Researcher: A leucine flanked by charged side chains sits at the centre of this site, on a helix of a DUF2087 domain-containing protein from Spirochaetota. Facing it is a 73-residue minibinder.

The target sequence is: MTFMENVENLKTIVNSDGIIIRWPKKKEEKRAVLEYLITKFEKGCKYSELEVNLIIKKWHSFGDHSLLRRELYDAFLMDRSPDCSEYWVHETE

The starting binder is: SILFLRILVAYYRAAVDDLRRGGDKEGYRESVEEAYRDLERRVAAAGGRLSEEARRKIEEANRLYRELVRLLQ

The predicted pose of the binder on its target:
Amino acid sequence: MTFMENVENLKTIVNSDGIIIRWPKKKEEKRAVLEYLITKFEKGCKYSELEVNLIIKKWHSFGDHSLLRRELYDAFLMDRSPDCSEYWVHETE
Amino acid sequence: SILFLRILVAYYRAAVDDLRRGGDKEGYRESVEEAYRDLERRVAAAGGRLSEEARRKIEEANRLYRELVRLLQ
């Protein structure tokens, strides 16, 4: 239910190819974009920063992968090592 | 690693498709080259033997890279 509501918010932000075409201003829409974007990462995988960047670059078109990477971390959707050498999908117990 | 190669091939395929549809070249120029330099570094660091799967992925990435260079002219 909540996930489907977040997908509905994405209809004006994500194009027919699944590409995020803008970074929205509303907090709820930002969260929906990030929850969509994190689905492109595999749980249990460790990624380098370049690998994270390449995935984000594949799925958005407004040229700001650094913003999206920071937002995933700040939203507690993606974790990283202190030296940023490894990234992974945030794990809950 | 095979994870990097999967991610790279997926990115290059998407970039080729987007550029063939008239996508913006400026967003790809630096990114495509940066990723290829990282591929070259990783291949050199492997020191010789690569798994069959890794070799196939590298060949695919190389083919896609050459197409990207052409599309970015």
């Amino acid at each position: 239910m909540t996930f489907m509501e977040n997908v509905e918010n994405l209809k004006t932000i994500v194009n027919s190819d699944g590409i995020i075409i803008r970074w929205p201003k509303k907090k709820e829409e930002k969260r929906a974009v990030l929850e969509y974007l994190i689905t492109k990462f595999e749980k249990g995988c460790k990624y380098s920063e370049l690998e994270v960047n390449l995935i984000i670059k594949k799925w958005h078109s407004f040229g700001d992968h650094s913003l999206l990477r920071r937002e995933l971390y700040d939203a507690f959707l993606m974790d990283r090592s202190p030296d940023c050498s490894e990234y992974w999908v945030h794990e809950t117990e | 690693s095979i994870l990097f190669l999967r991610i790279l091939v997926a990115y290059y395929r998407a970039a080729v498709d987007d550029l063939r549809r008239g996508g913006d070249k400026e967003g790809y120029r630096e990114s495509v080259e940066e990723a290829y330099r990282d591929l070259e570094r990783r291949v050199a660091a492997a020191g010789g033997r690569l798994s069959e799967e890794a070799r196939r992925k590298i060949e695919e990435a190389n083919r896609l890279y050459r197409e990207l260079v052409r599309l970015l002219q």

How do they meet?

Modeller: That leucine is target Leu54. Ile7 and Tyr11 reach it from the binder's first helix and Ala35 from the second, with salt bridges nearby. All the structures and binding effects here come from computation rather than measurement.

Researcher: With the starting binder as the working design, tell me what p.Arg21Phe does to affinity for the target.

Modeller: It sharply lowers predicted affinity. Binder Arg21, on the first helix, forms a salt bridge with target Asp17. Phenylalanine has no charge to offer that acid, which may be why the variant has no reliable placement on the target.

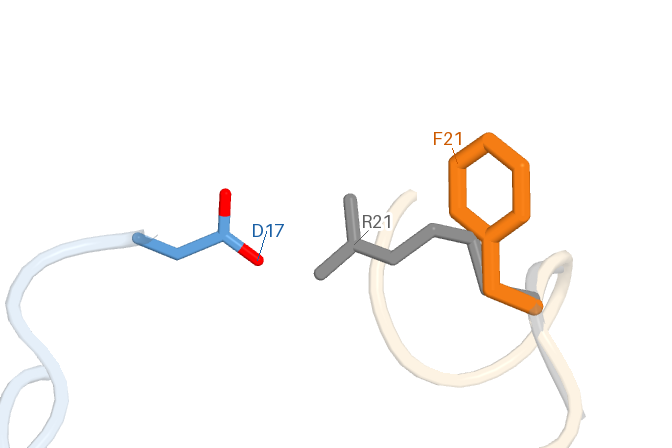
The edit p.Arg21Phe is overlaid on the earlier pose near target Asp17, with the old side chain gray, the new one orange and target residues blue. These views use one predicted model apiece and draw its polar contacts as dashes; the description keeps to bonds found in a majority of the models.

Researcher: Would you expect p.Tyr11Asp to help this binder engage the target?

Modeller: No, it is expected to hinder engagement severely. Binder Tyr11 rests against target Leu54, Lys57 and Lys58. Aspartate might seem suited to lysines, but no dependable complex emerges, perhaps because a short acid cannot cover the leucine and the lysines' hydrocarbon stems.

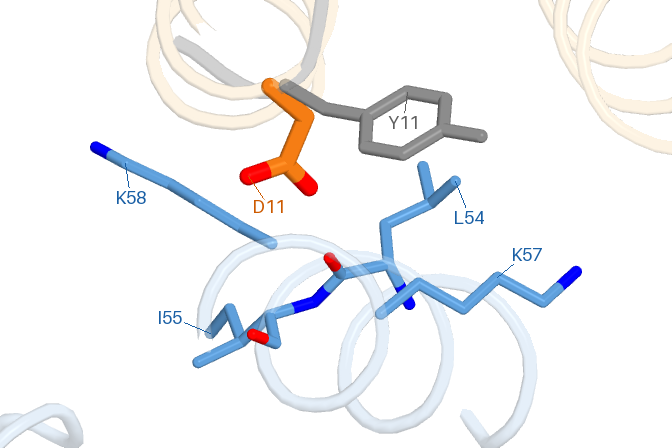
The edit p.Tyr11Asp is overlaid on the earlier pose beside target Leu54, Ile55, Lys57 and Lys58.

Researcher: Explain what p.Phe4Arg does to binding.

Modeller: It greatly impairs predicted binding. Binder Phe4, early in the first helix, lies against target Glu51. Arginine could in principle pair with that glutamate, yet its contacts are uncertain. The ring's flat surface may matter more than an opposite charge.

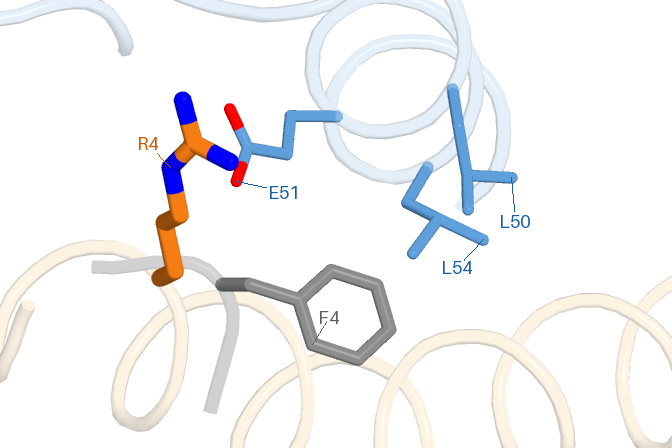
The edit p.Phe4Arg appears with target Leu50, Glu51 and Leu54.

Researcher: Is complex formation favoured or disfavoured by p.Asp38Leu?

Modeller: Strongly disfavoured, in the prediction. Binder Asp38, on the second helix, touches target Leu50. Pairing leucine with leucine sounds reasonable, but the variant cannot be placed with confidence, and the original contact does not explain why.

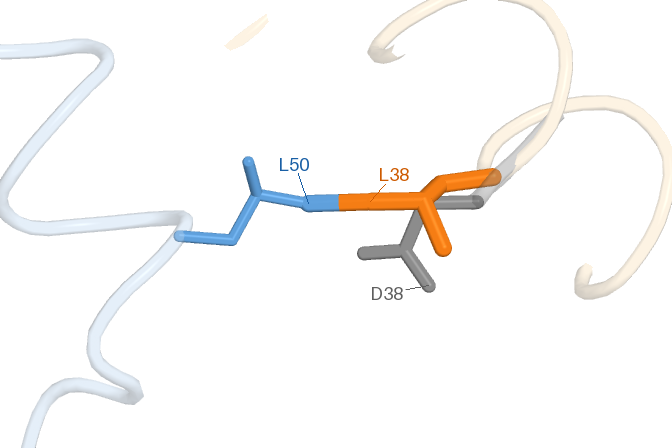
The edit p.Asp38Leu is shown beside target Leu50.

Researcher: Hypothetically, would p.Phe4Met make this binder worse or better at binding?

Modeller: Much worse, as modelled. Methionine keeps binder position 4 nonpolar, but no trustworthy arrangement replaces the ring's contact with target Glu51. Hydrophobicity alone is apparently not enough here.

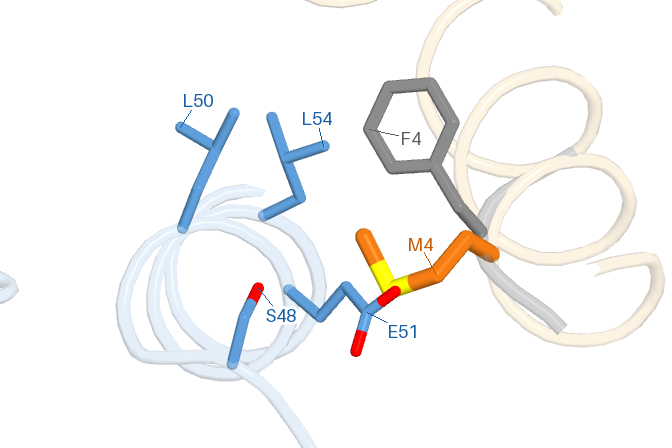
The edit p.Phe4Met is superimposed on the earlier pose with target Ser48, Leu50, Glu51 and Leu54.

Researcher: Tell me plainly whether p.Tyr11His helps or harms binding.

Modeller: It harms predicted binding badly. Histidine retains a ring at binder position 11, but a smaller, more polar one. It may fail to span target Leu54, Lys57 and Lys58 as tyrosine does, though its own contacts are unresolved.

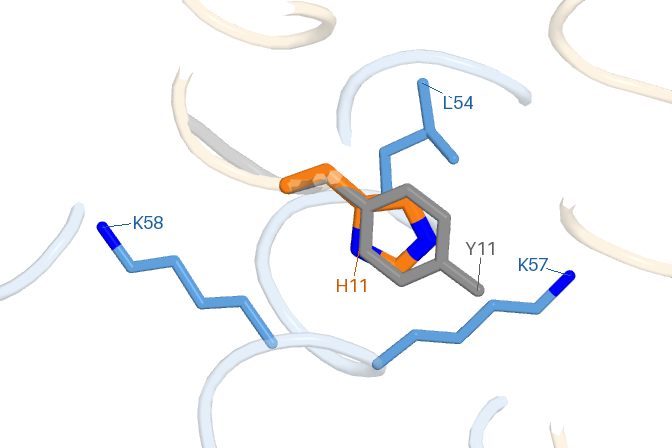
The edit p.Tyr11His is set on the earlier pose beside target Leu54, Lys57 and Lys58.

Researcher: What does p.Ile7Met do to affinity?

Modeller: It lowers computed affinity steeply. Binder Ile7 nestles among target Tyr47, Glu51, Leu54 and Ile55, whereas the methionine variant finds no convincing fit. This largely nonpolar patch may prefer a compact, branched side chain to a long, flexible one.

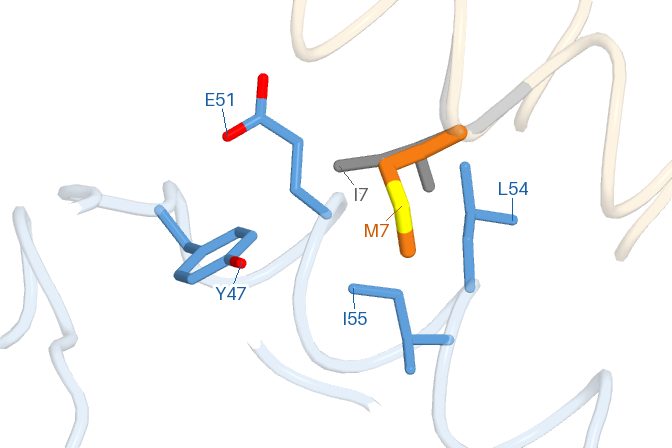
The edit p.Ile7Met is overlaid on the earlier pose among target Tyr47, Glu51, Leu54 and Ile55.

Researcher: Would you expect p.Tyr11Met to help engagement?

Modeller: No, the prediction is a large setback. Methionine could offer target Leu54 and the neighbouring lysines a nonpolar surface, but the binding geometry becomes doubtful. Together with aspartate and histidine, this suggests that binder position 11 depends on tyrosine's broad ring, and possibly its hydroxyl.

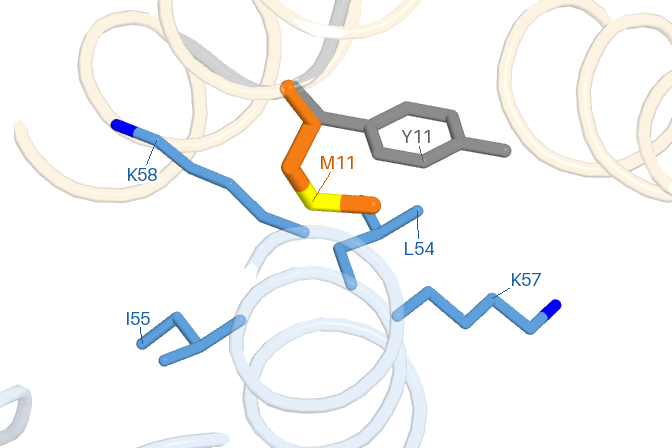
The edit p.Tyr11Met is superimposed on the earlier pose with target Leu54, Ile55, Lys57 and Lys58.

Researcher: Explain how p.Glu34Arg affects binding.

Modeller: It severely impairs modelled binding. Binder Glu34, on the second helix, makes a salt bridge with target Lys57. Reversing the charge probably turns attraction into repulsion, and no clear bound arrangement remains.

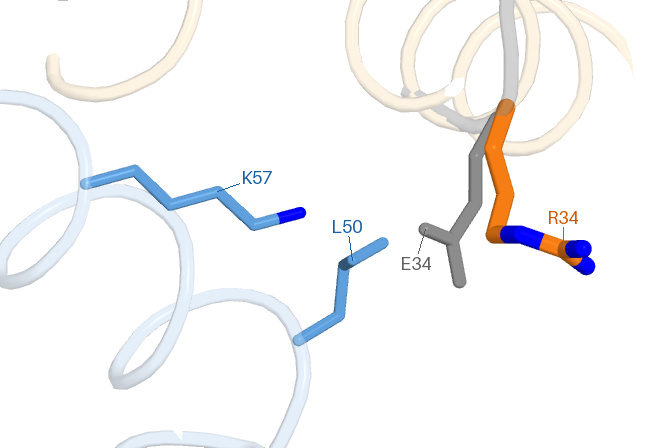
The edit p.Glu34Arg is set on the earlier pose near target Leu50 and Lys57.

Researcher: Does p.Arg21Leu favour or disfavour complex formation?

Modeller: It is predicted to disfavour it heavily. Leucine suits a helix but cannot replace binder Arg21's salt bridge to target Asp17, and the binder's placement becomes unreliable. As with phenylalanine, the lost charge is a plausible cause.

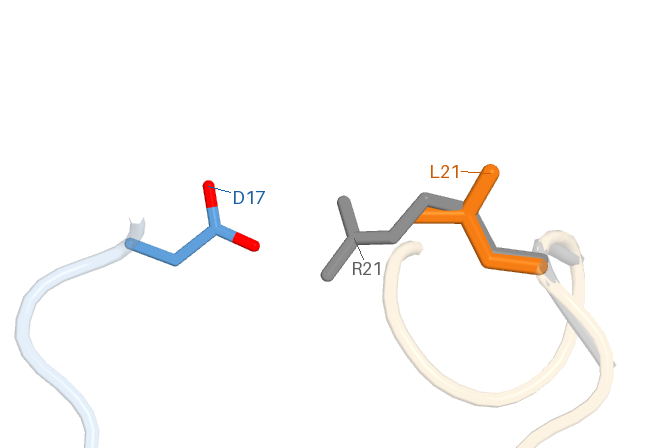
The edit p.Arg21Leu is overlaid on the earlier pose beside target Asp17.

Researcher: Would p.Phe4Asn, hypothetically, make binding worse or better?

Modeller: Far worse, by prediction. A small polar amide replaces the binder's ring against target Glu51, leaving no contacts that can be trusted. Charged, flexible nonpolar and small polar replacements all fare poorly, which points to the ring's shape.

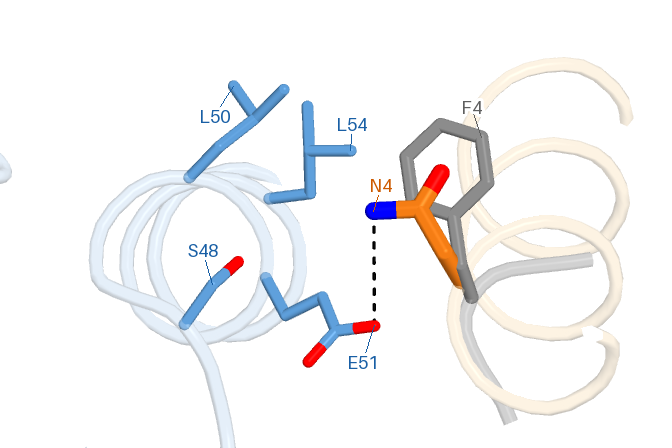
The edit p.Phe4Asn appears with target Ser48, Leu50, Glu51 and Leu54.

Researcher: Plainly, does p.Ala35Trp help or harm?

Modeller: It does great harm to computed binding. Binder Ala35 meets target Leu54 with just a methyl group for a side chain. Tryptophan probably crowds the helices apart, though the variant yields no firm structure to confirm that.

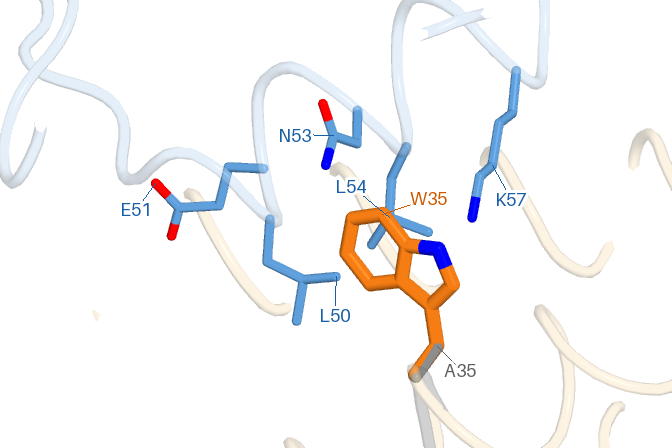
The edit p.Ala35Trp is set on the earlier pose among target Leu50, Glu51, Asn53, Leu54 and Lys57.

Researcher: Tell me what p.Asp38Asn does to affinity.

Modeller: It lowers predicted affinity drastically. Asparagine is about the size of binder Asp38, which touches target Leu50, yet the complex becomes uncertain. Both this edit and leucine remove a negative charge, so charge may matter, although contact with a nonpolar residue cannot explain that.

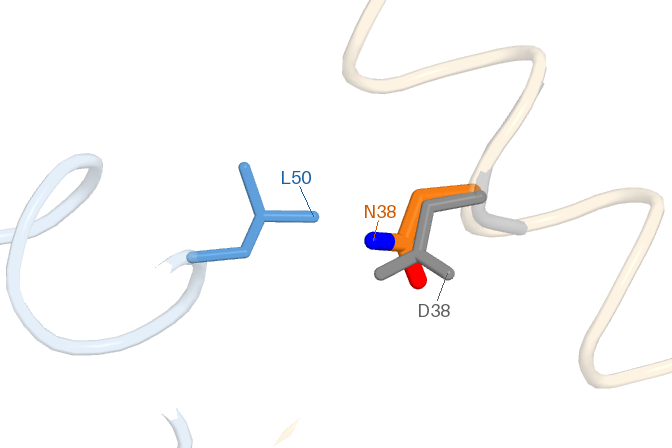
The edit p.Asp38Asn is superimposed on the earlier pose near target Leu50.

Researcher: Would you expect p.Ala10Trp to help the binder engage?

Modeller: No, it is expected to hinder engagement greatly. Binder Ala10, on the first helix, sits against target Lys58. An indole can lie along a lysine, but this variant has no credible docking, perhaps for lack of room.

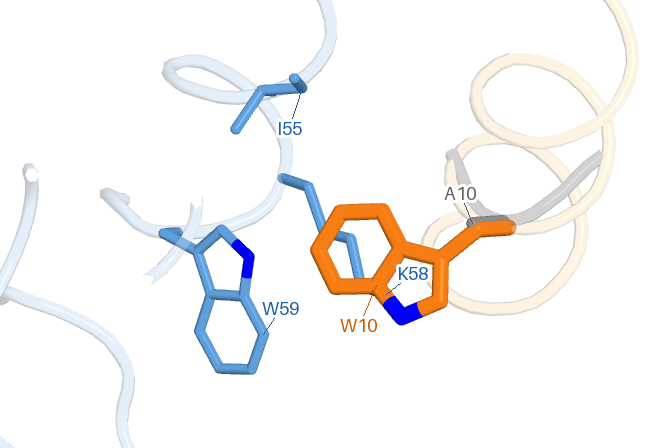
The edit p.Ala10Trp is overlaid on the earlier pose with target Ile55, Lys58 and Trp59.

Researcher: Explain what p.Glu34Trp does to binding.

Modeller: It impairs predicted binding badly. The binder gives up its salt bridge to target Lys57, with no well-defined contact in exchange. Like the arginine result, this suggests that an acid suits binder position 34.

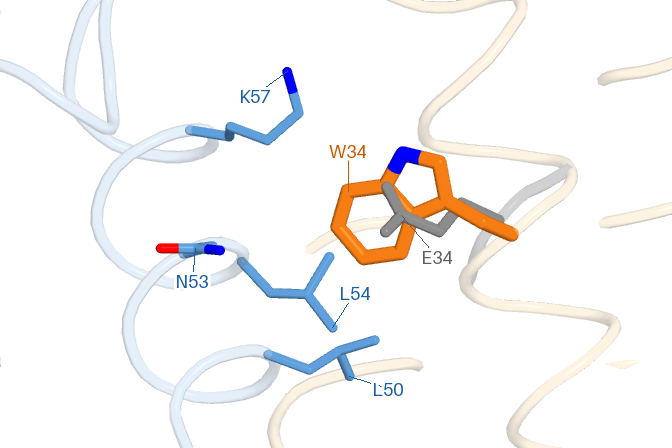
The edit p.Glu34Trp is shown with target Leu50, Asn53, Leu54 and Lys57.

Researcher: Is complex formation favoured or disfavoured by p.Ala10Ser?

Modeller: Strongly favoured, in the prediction. Where binder Ala10 simply touches target Lys58, Ser10 forms a hydrogen bond with it. The hydroxyl likely gives the lysine a polar partner without tryptophan's bulk. This variant becomes the working design.

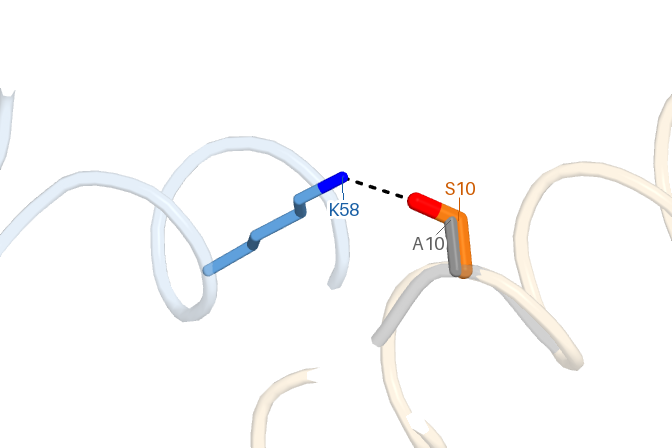
The edit p.Ala10Ser is shown beside target Lys58.

Researcher: Hypothetically, would p.Ile7Lys make that working design worse or better at binding?

Modeller: Much worse, as modelled. Binder Ile7's fit among target Tyr47, Glu51, Leu54 and Ile55 gives way to an ill-defined complex. Like methionine, lysine lacks the branched shape, and burying its charge may cost more than the nearby glutamate repays. The working design keeps Ile7.

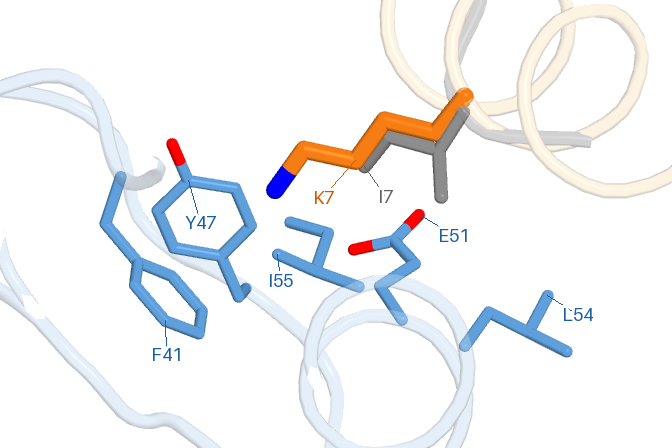
The edit p.Ile7Lys is set on the earlier pose among target Phe41, Tyr47, Glu51, Leu54 and Ile55.

Researcher: Tell me plainly whether p.Asp38Glu helps or harms binding.

Modeller: It helps predicted binding, and joins Ser10 in the working design. Binder Glu38 touches target Leu50 as aspartate does, keeping the charge while adding a methylene. Elsewhere, binder Ser31 regains a hydrogen bond to target Lys57 that is also present in the starting design. The extra reach may let the second helix settle more comfortably.

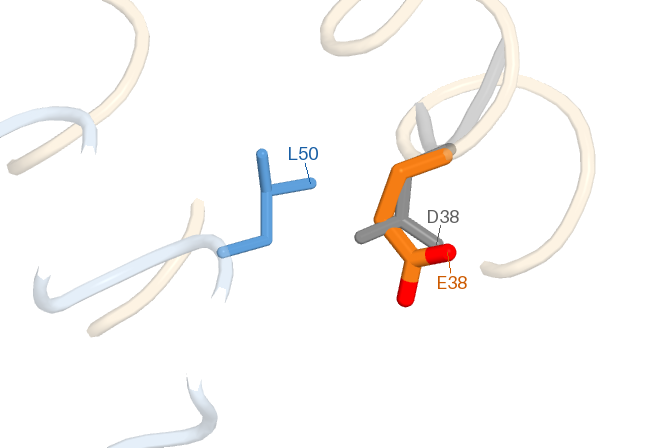
The edit p.Asp38Glu appears beside target Leu50.

Researcher: Which design is best overall?

Modeller: The one carrying p.Ala10Ser and p.Asp38Glu. It is predicted to bind far better than the start, and its interface is modelled with confidence.

Its sequence is: SILFLRILVSYYRAAVDDLRRGGDKEGYRESVEEAYRELERRVAAAGGRLSEEARRKIEEANRLYRELVRLLQ

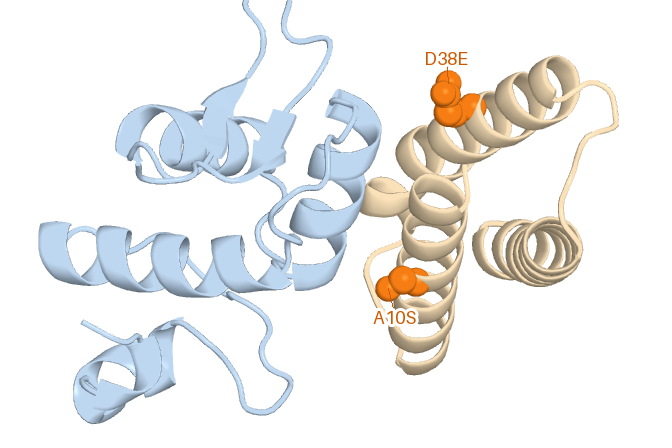
The whole final complex shows the target in pale blue and the binder in pale orange, with the side chains from p.Ala10Ser and p.Asp38Glu as orange spheres.

Researcher: What does this target want from a binder?

Modeller: The predictions favour a closely fitted centre with polar partners around it. On the binder's first helix, that means branched Ile7 among target Tyr47, Glu51, Leu54 and Ile55, aromatic Phe4 against target Glu51, and Tyr11 across target Leu54 and Lys57. Binder position 10 does best with small, polar serine, hydrogen bonded to target Lys58.

On the second helix, they favour small Ala35 against target Leu54 and acids at binder positions 34 and 38, with glutamate ahead of aspartate at 38. In the final model both acids touch target Leu50, and the starting salt bridges from binder Glu34 and Arg21 are absent, so the case for those two charges rests on edits to the starting design.

The final model also has salt bridges from binder Arg6 to target Glu42 and from binder Arg42 to target Glu51, while binder Leu3, Ala14 and Ser31 meet target Tyr47, Lys58 and Lys57 respectively. No variant tests those positions.

The predictions argue against replacing the binder's rings at 4 and 11 with smaller or flexible side chains, putting an unbranched chain at 7, adding tryptophan's bulk at 10 or 35, or losing the original charge at 21, 34 or 38. They favour modest edits that preserve the fit while adding a hydrogen bond or a little reach.